Fitting a nanobody to a Sordariales hydrophobin

This site on a hydrophobin from Sordariales poses a mixed chemical problem. Nonpolar side chains and cysteines lie among charged groups and stretches of backbone, so a binder has to cover greasy surface without stranding polar atoms that would otherwise bond to water.

Target sequence: MQVTTFAILTAALAGNALAIGDCVPGRFYCGFTFLDSQTNIARWRPILEGALDAAHPPVSHSLISDVLYICQTPTSVIVDEACPLFDNKRCQPKESTLCGGPNGVNACCAK

Starting nanobody: QVQLQESGGGLVQAGGSLRLSCAASGSTFSIRLMGWYRQAPGKQRELLASITKDGIPIYADSVKDRFTISRDNAKNTVYLQINSLKPEDTAVYYCNSILSRGSPNGDEYWGQGTQVTVSS

In silico complex, binder last:
Amino acid sequence: MQVTTFAILTAALAGNALAIGDCVPGRFYCGFTFLDSQTNIARWRPILEGALDAAHPPVSHSLISDVLYICQTPTSVIVDEACPLFDNKRCQPKESTLCGGPNGVNACCAK
Amino acid sequence: QVQLQESGGGLVQAGGSLRLSCAASGSTFSIRLMGWYRQAPGKQRELLASITKDGIPIYADSVKDRFTISRDNAKNTVYLQINSLKPEDTAVYYCNSILSRGSPNGDEYWGQGTQVTVSS
Repeated sequence: MQVTTFAILTAALAGNALAIGDCVPGRFYCGFTFLDSQTNIARWRPILEGALDAAHPPVSHSLISDVLYICQTPTSVIVDEACPLFDNKRCQPKESTLCGGPNGVNACCAK
Repeated sequence: QVQLQESGGGLVQAGGSLRLSCAASGSTFSIRLMGWYRQAPGKQRELLASITKDGIPIYADSVKDRFTISRDNAKNTVYLQINSLKPEDTAVYYCNSILSRGSPNGDEYWGQGTQVTVSS
């Protein structure tokens, strides 16, 4: 309700701020959060694939939606964790109670 | 539990430099992300830099050419080198950590802050 919209009001300070679809540096995101429309898929899939290739060890692109990423710049990310590779976890959105939601700012890997 | 202790703040002339340190103690879990934030009076706390356990830095645009973050995993310590200081950098600087694969929201810890004051 009102509280969540105010948290993202920081996005409404969009004068300096991130364009729609940009990420906030230092925050954690699931791949599927970036891949939520054809426009965002076109923009973000190559970026996410590049991050998967750069990971140590590299992560299969088949996991792209289920990987937890850290935003490095508004248009780039680093892999934090490939959720399914450890204990069959899934990437959970920041609103999930599994991530301590609903007022959390970060996505997480959880079952 | 994790305790974070900042050090290295103080008074410095404009154009000068400081090196801030933050040592983590307590929990034996590896720390996935450590970082520095600052808060000036009347302003919101803002991210300056973070660093992953693999040493990959994340910088706010406003400071990326003046601030350098580094990390010593053996000591669970993060450093922030702050150069070319300006009076507008005056703030309390806070260390932050996010512990291993639990929820990043629930395993976030903060230090008590160290004052940096830049005189003109």

Residues are numbered sequentially along each chain, not by an antibody scheme. All structures here, and all verdicts on binding, come from computation rather than measurement. Each step mutates the reference, the best design so far.

Is the R32W, N105H variant a gain, a loss or neutral for binding? Prediction: a large loss. In CDR1, Arg32 packs on target Phe28 and forms salt bridges with Asp80 and Glu81. In CDR3, Asn105 hydrogen-bonds to the target backbone at Cys99, Val105 and Asn106. The variant has no reliable pose, and either mutation could be responsible.

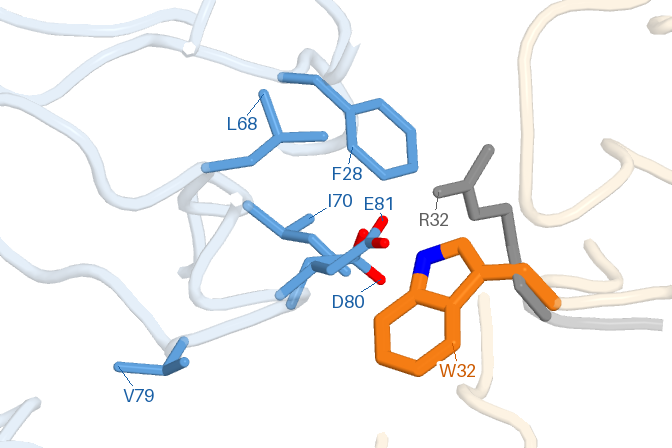
R32W near target Phe28, Asp80 and Glu81, with the old side chain gray, the new one orange and target residues blue. Only one of the repeated predictions is pictured each time, with dashes for its possible hydrogen bonds; the text counts only contacts that most of the models share.

Suppose we swap in I58L and R101K. Would that be an upgrade? Prediction: no, a steep downgrade. Ile58 in CDR2 rests on target Pro25, Gln72 and Ile78, while Arg101 in CDR3 has no steady contact. The variant cannot be placed confidently. Leucine's different branching may fit poorly, but the mutations are not separated.

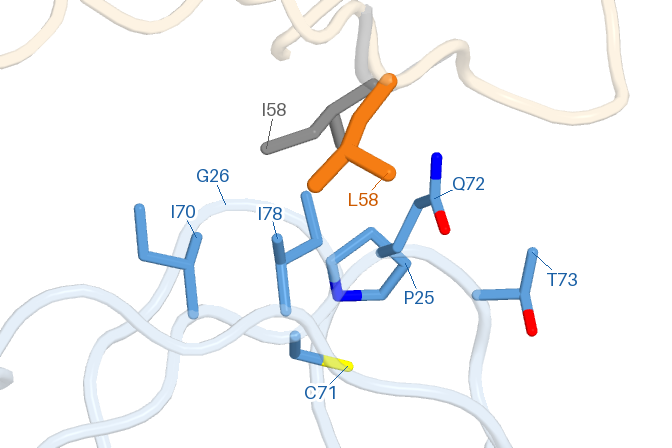
I58L near target Pro25, Gln72 and Ile78.

Is the I31R, G106L variant likely to gain or lose affinity? Prediction: likely to gain a great deal. Position 31 in CDR1 has no steady contact with either side chain. In CDR3, Leu106 packs on target Cys99 and Cys108, where glycine made no lasting contact. The pose shifts: binder Arg32 loses its salt bridges, Lys53 pairs with target Asp80, and Ser100 meets target Phe28. Covering the nonpolar cysteines plausibly helps, though this step cannot divide the credit. Both mutations enter the reference.

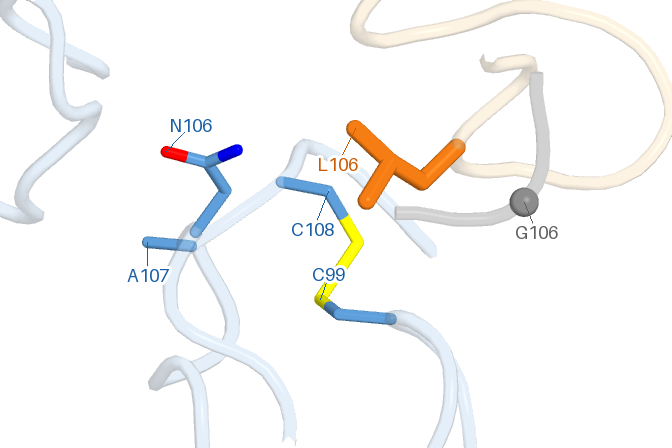
G106L beside target Cys99 and Cys108.

Does Y59M count as a gain, a loss or neutral? Prediction: a gain. Neither tyrosine nor methionine at this CDR2 position touches the target steadily, so the contacts offer no explanation. Met59 is carried forward.

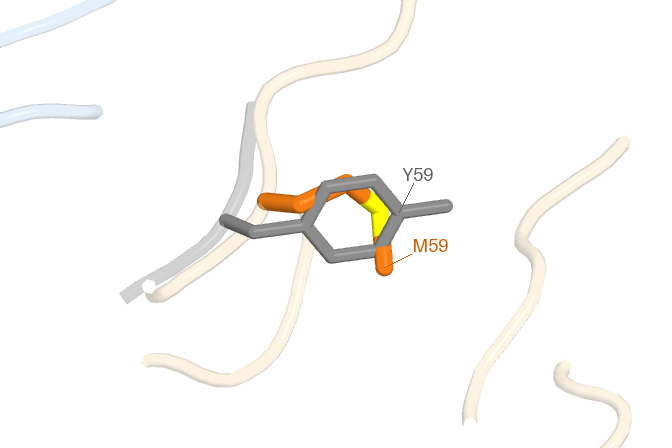
Y59M, with no target residue close enough to draw.

Would swapping in N105G upgrade binding? Prediction: yes, greatly. In the current pose, Asn105 only grazes target Thr97, Leu98 and Cys99. Glycine makes similarly faint contact, with Leu98 and Cys108 to Ala110, but its neighbors gain: binder Arg101 packs on target Lys89, and Pro104 on target Leu98. Glycine's small size and backbone freedom may let CDR3 settle closer. Gly105 joins the reference.

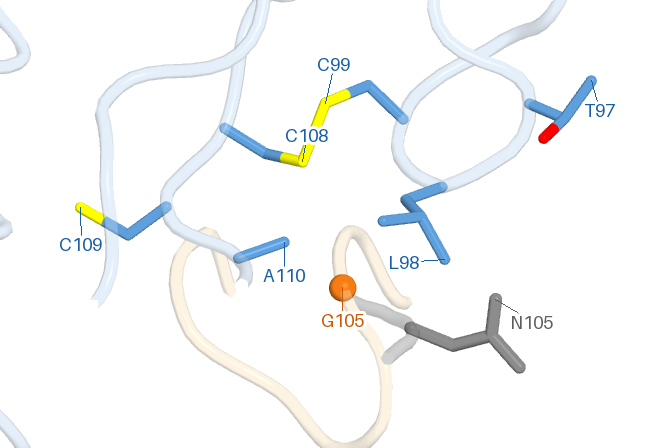
N105G near target Leu98, Cys99 and Cys108.

Is I58V likely to raise or lower affinity? Prediction: likely to lower it sharply. Binder Ile58 now packs against target Pro25, Gly26, Ile70 and Gln72. Valine keeps the branching but is a carbon shorter, and no dependable pose emerges. This patch seems to need isoleucine's full reach.

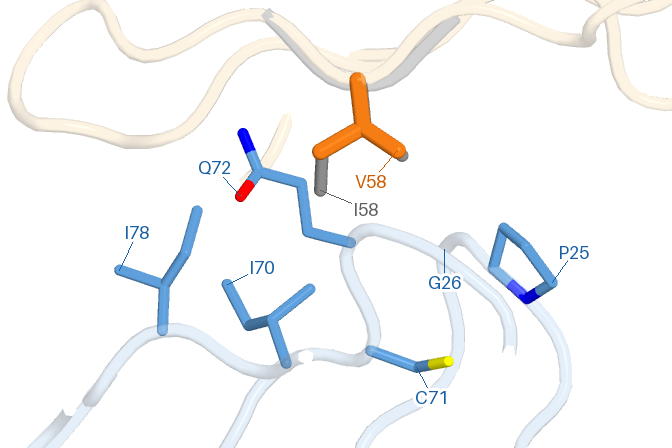
I58V near target Pro25, Gly26, Ile70 and Gln72.

How should we label L106G: gain, loss or neutral? Prediction: a large loss. Binder Leu106 packs on target Cys99, Asn106 and Cys108, and its backbone hydrogen-bonds to that of target Leu98. Glycine offers only a backbone bond to Cys99. The pose shifts, and although new contacts form elsewhere, binder Arg101 loses packing on target Glu81 and Lys89. This reversal isolates the leucine and suggests that it anchors CDR3.

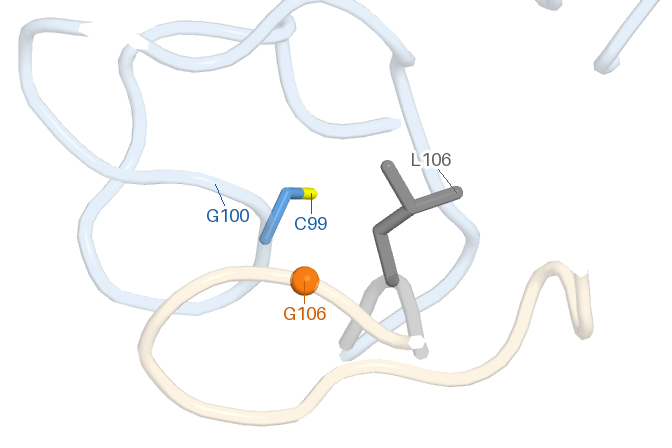
L106G near target Cys99 and Gly100.

Suppose G105M goes in. Is that an upgrade? Prediction: no, a downgrade. Methionine packs on target Leu98, which glycine merely brushes, but binder Pro104 loses its own contact there. Binder Gly102 gains a backbone hydrogen bond to target Lys89, apparently too little to compensate. A new hydrophobic contact may just displace an existing one.

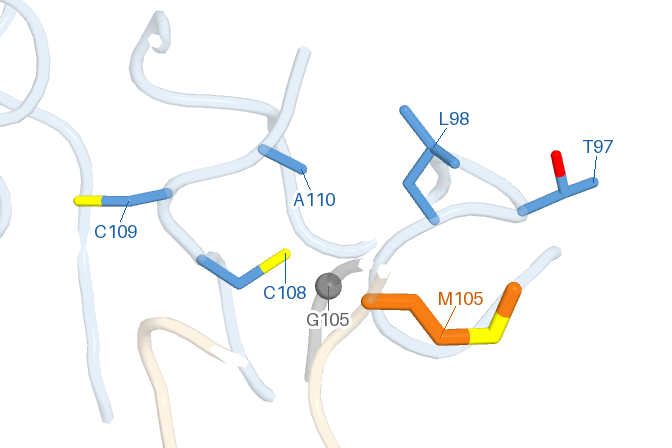
G105M near target Thr97, Leu98 and Cys108.

Should I98S gain or lose affinity? Prediction: likely to lose heavily. Ile98 in CDR3 lies against target Phe28, and the serine variant has no trustworthy pose. A small polar side chain presumably makes poor cover for an aromatic ring.

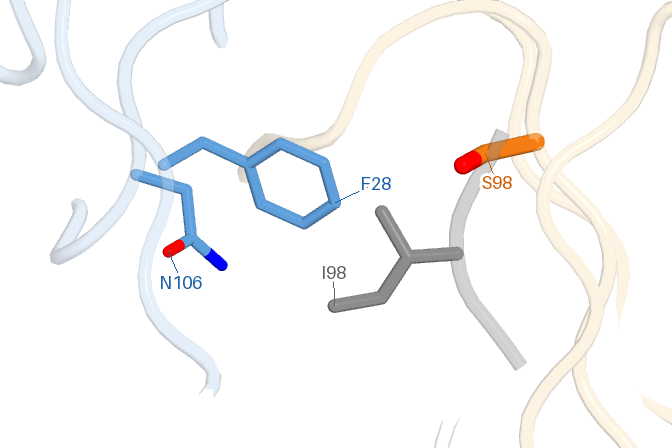
I98S near target Phe28 and Asn106.

Is G102L a gain, a loss or neutral? Prediction: a large loss. Gly102 in CDR3 just brushes target Lys89, and leucine only skims Lys89 and Cys109. Binder Arg101 trades its packing on Lys89 for a backbone hydrogen bond, and Pro104 leaves target Leu98. The added bulk seems to disturb the loop for little return.

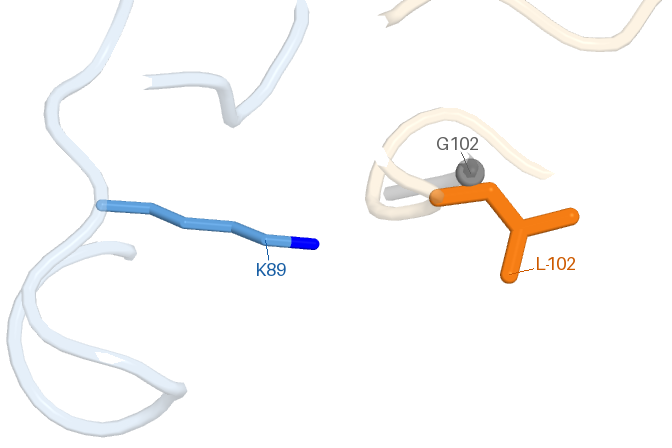
G102L near target Lys89.

Would G105V be an upgrade? Prediction: no, a severe downgrade. Like methionine, valine turns glycine's light touch on target Leu98 into packing. However, binder Arg101 comes off target Lys89 and Cys109. Branching close to the backbone may restrict a turn that glycine allows.

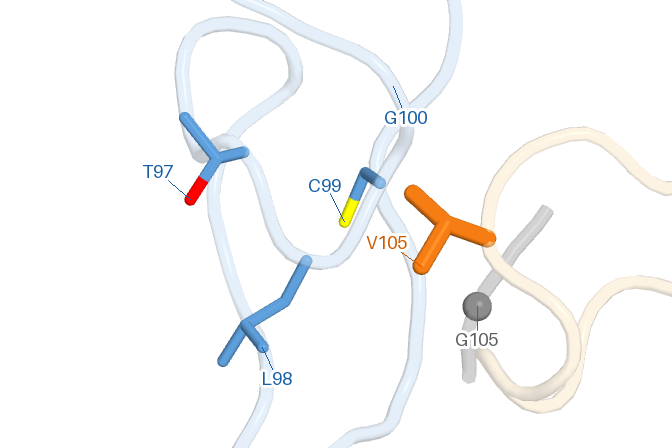
G105V near target Thr97, Leu98 and Cys99.

Is the G102E, L106I variant likely to gain or lose affinity? Prediction: likely to lose a great deal. Binder Glu102 grazes target Phe86 in place of Lys89. Ile106 keeps target Asn106 and Cys108 but misses Cys99, and the backbone bond to target Leu98 passes to binder Gly105. Binder Arg101 and Pro104 also lose packing. Either mutation could be unsettling CDR3.

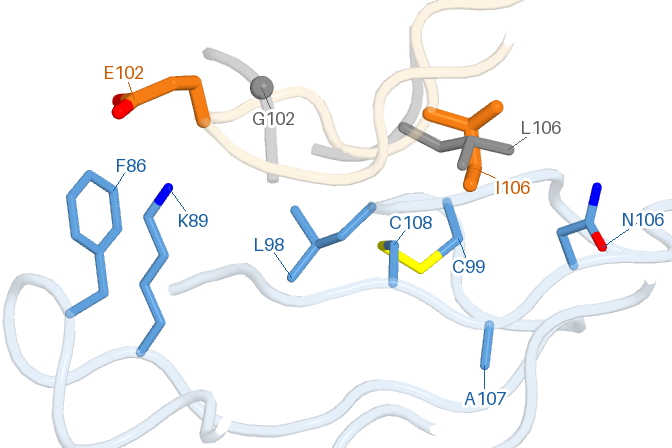
G102E and L106I near target Phe86, Lys89, Cys99 and Cys108.

Which label fits G102D: gain, loss or neutral? Prediction: a large loss. Aspartate could in principle pair with target Lys89, yet it hardly touches it, much like glycine. Binder Arg101 loses packing on target Lys89 and Cys109, and Pro104 on target Leu98. Since nonpolar and acidic replacements both fare badly, the loop's shape probably depends on glycine here.

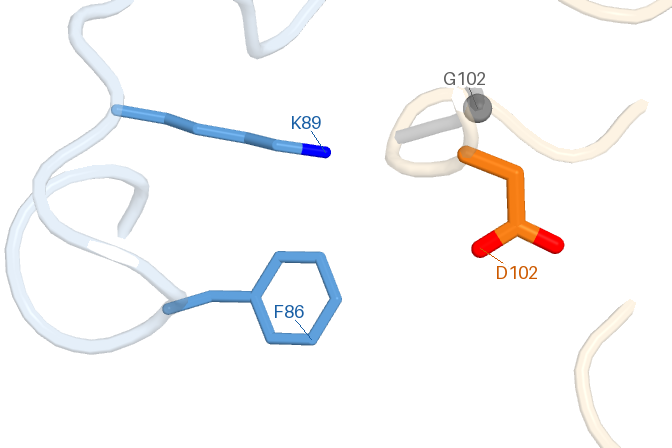
G102D near target Phe86 and Lys89.

Suppose we try S100R. Would binding be upgraded? Prediction: no, sharply downgraded. Ser100 in CDR3 packs on target Phe28, hydrogen-bonds to Asp80 and pairs backbone to backbone with Cys109. Arginine might complement Asp80 in charge, but no convincing pose is found, perhaps for lack of room.

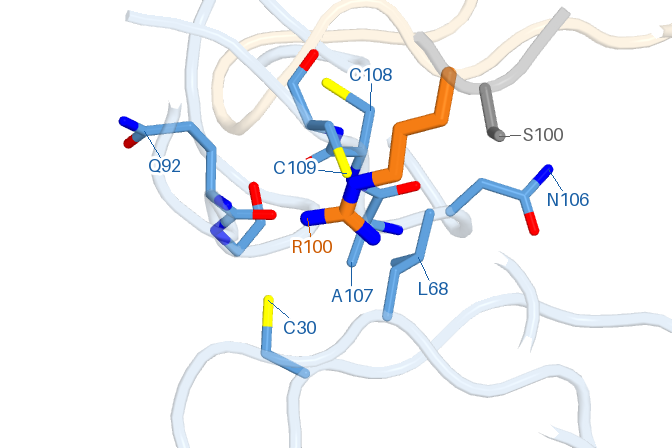
S100R near target Leu68, Cys108 and Cys109.

Is affinity likely to rise or fall with R101W? Prediction: likely to fall. Binder Arg101 packs along target Glu81, Phe86, Lys89 and Cys109 and forms a salt bridge with Glu81. Tryptophan retains only the packing on Glu81 and Phe86. Its ring seems a partial substitute for a long, flexible chain with a charged tip.

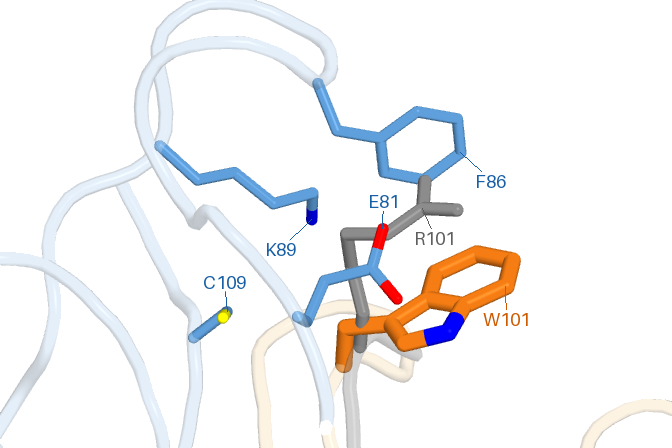
R101W near target Glu81, Phe86, Lys89 and Cys109.

Is L106R a gain, a loss or neutral? Prediction: a large loss. Arginine abandons leucine's place on the target cysteines, instead packing on target Gly100 and hydrogen-bonding to its backbone. Binder Ser100 loses its backbone bond to target Cys109, and Arg101 loses packing too. A long, charged side chain appears ill suited to the cysteine patch.

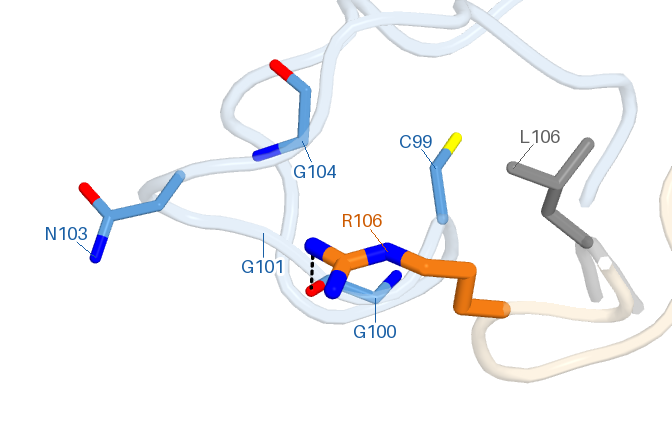
L106R near target Cys99 and Gly100.

Would R101S together with G105W be an upgrade? Prediction: no, a steep downgrade. Binder Ser101 hydrogen-bonds to target Glu81 and, through backbone, to Lys89, but lacks arginine's packing and salt bridge. Trp105, for all its size, only brushes target Thr97 and Leu98. Binder Lys53 loses its salt bridge to Glu81, and Pro104 its packing on Leu98. Both mutations may contribute.

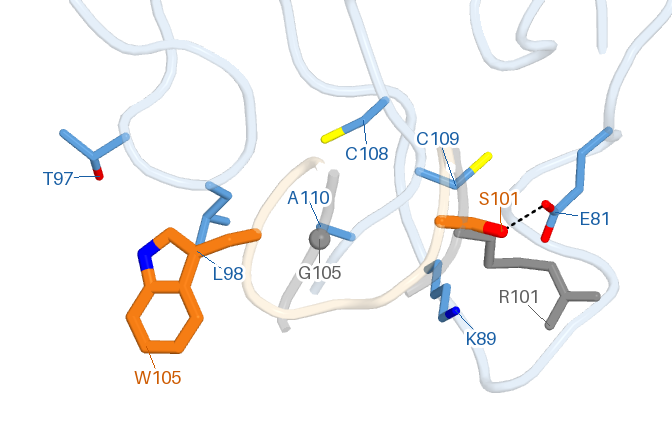
R101S and G105W near target Glu81, Lys89 and Leu98.

Is S100F likely to gain or lose affinity? Prediction: likely to lose heavily. Phenylalanine lacks the hydroxyl that lets binder Ser100 bond to target Asp80, and the variant has no reliable pose. Together with the arginine result, this suggests a space too tight for large side chains.

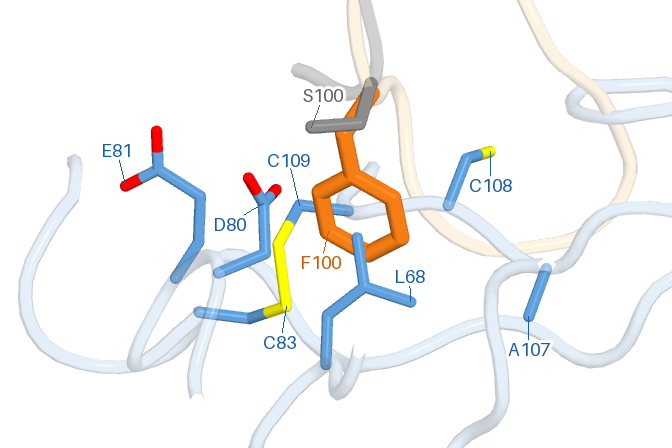
S100F near target Leu68, Asp80 and Cys109.

The best design overall carries I31R, Y59M, N105G and G106L. It is predicted to bind far better than the start, with a confidently modelled interface.

Final nanobody: QVQLQESGGGLVQAGGSLRLSCAASGSTFSRRLMGWYRQAPGKQRELLASITKDGIPIMADSVKDRFTISRDNAKNTVYLQINSLKPEDTAVYYCNSILSRGSPGLDEYWGQGTQVTVSS

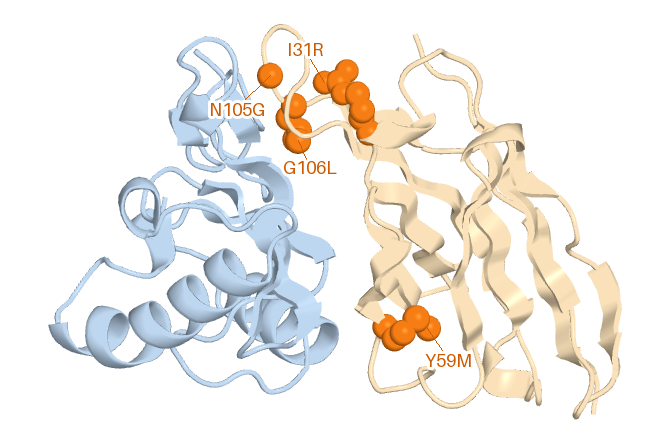
The final complex, with the target pale blue, the binder pale orange and side chains that differ from the start as orange spheres.

For this target, the predictions favor well-fitted nonpolar side chains at three binder positions: Ile58 on the target's Pro25 and Ile70 patch, Ile98 on Phe28, and Leu106 on Cys99 and Cys108. They favor small, polar Ser100 beside target Asp80 and long, positive Arg101 at Glu81. Binder Lys53 also pairs with those acids and Pro104 covers target Leu98, though neither was varied. Met59 is favored for reasons the contacts do not reveal, and Arg31 was never tested alone.

The predictions also favor glycine at binder positions 102 and 105, where added side chains tend to cost their neighbors packing. They argue against shrinking the nonpolar anchors, enlarging position 100, or putting arginine at 106.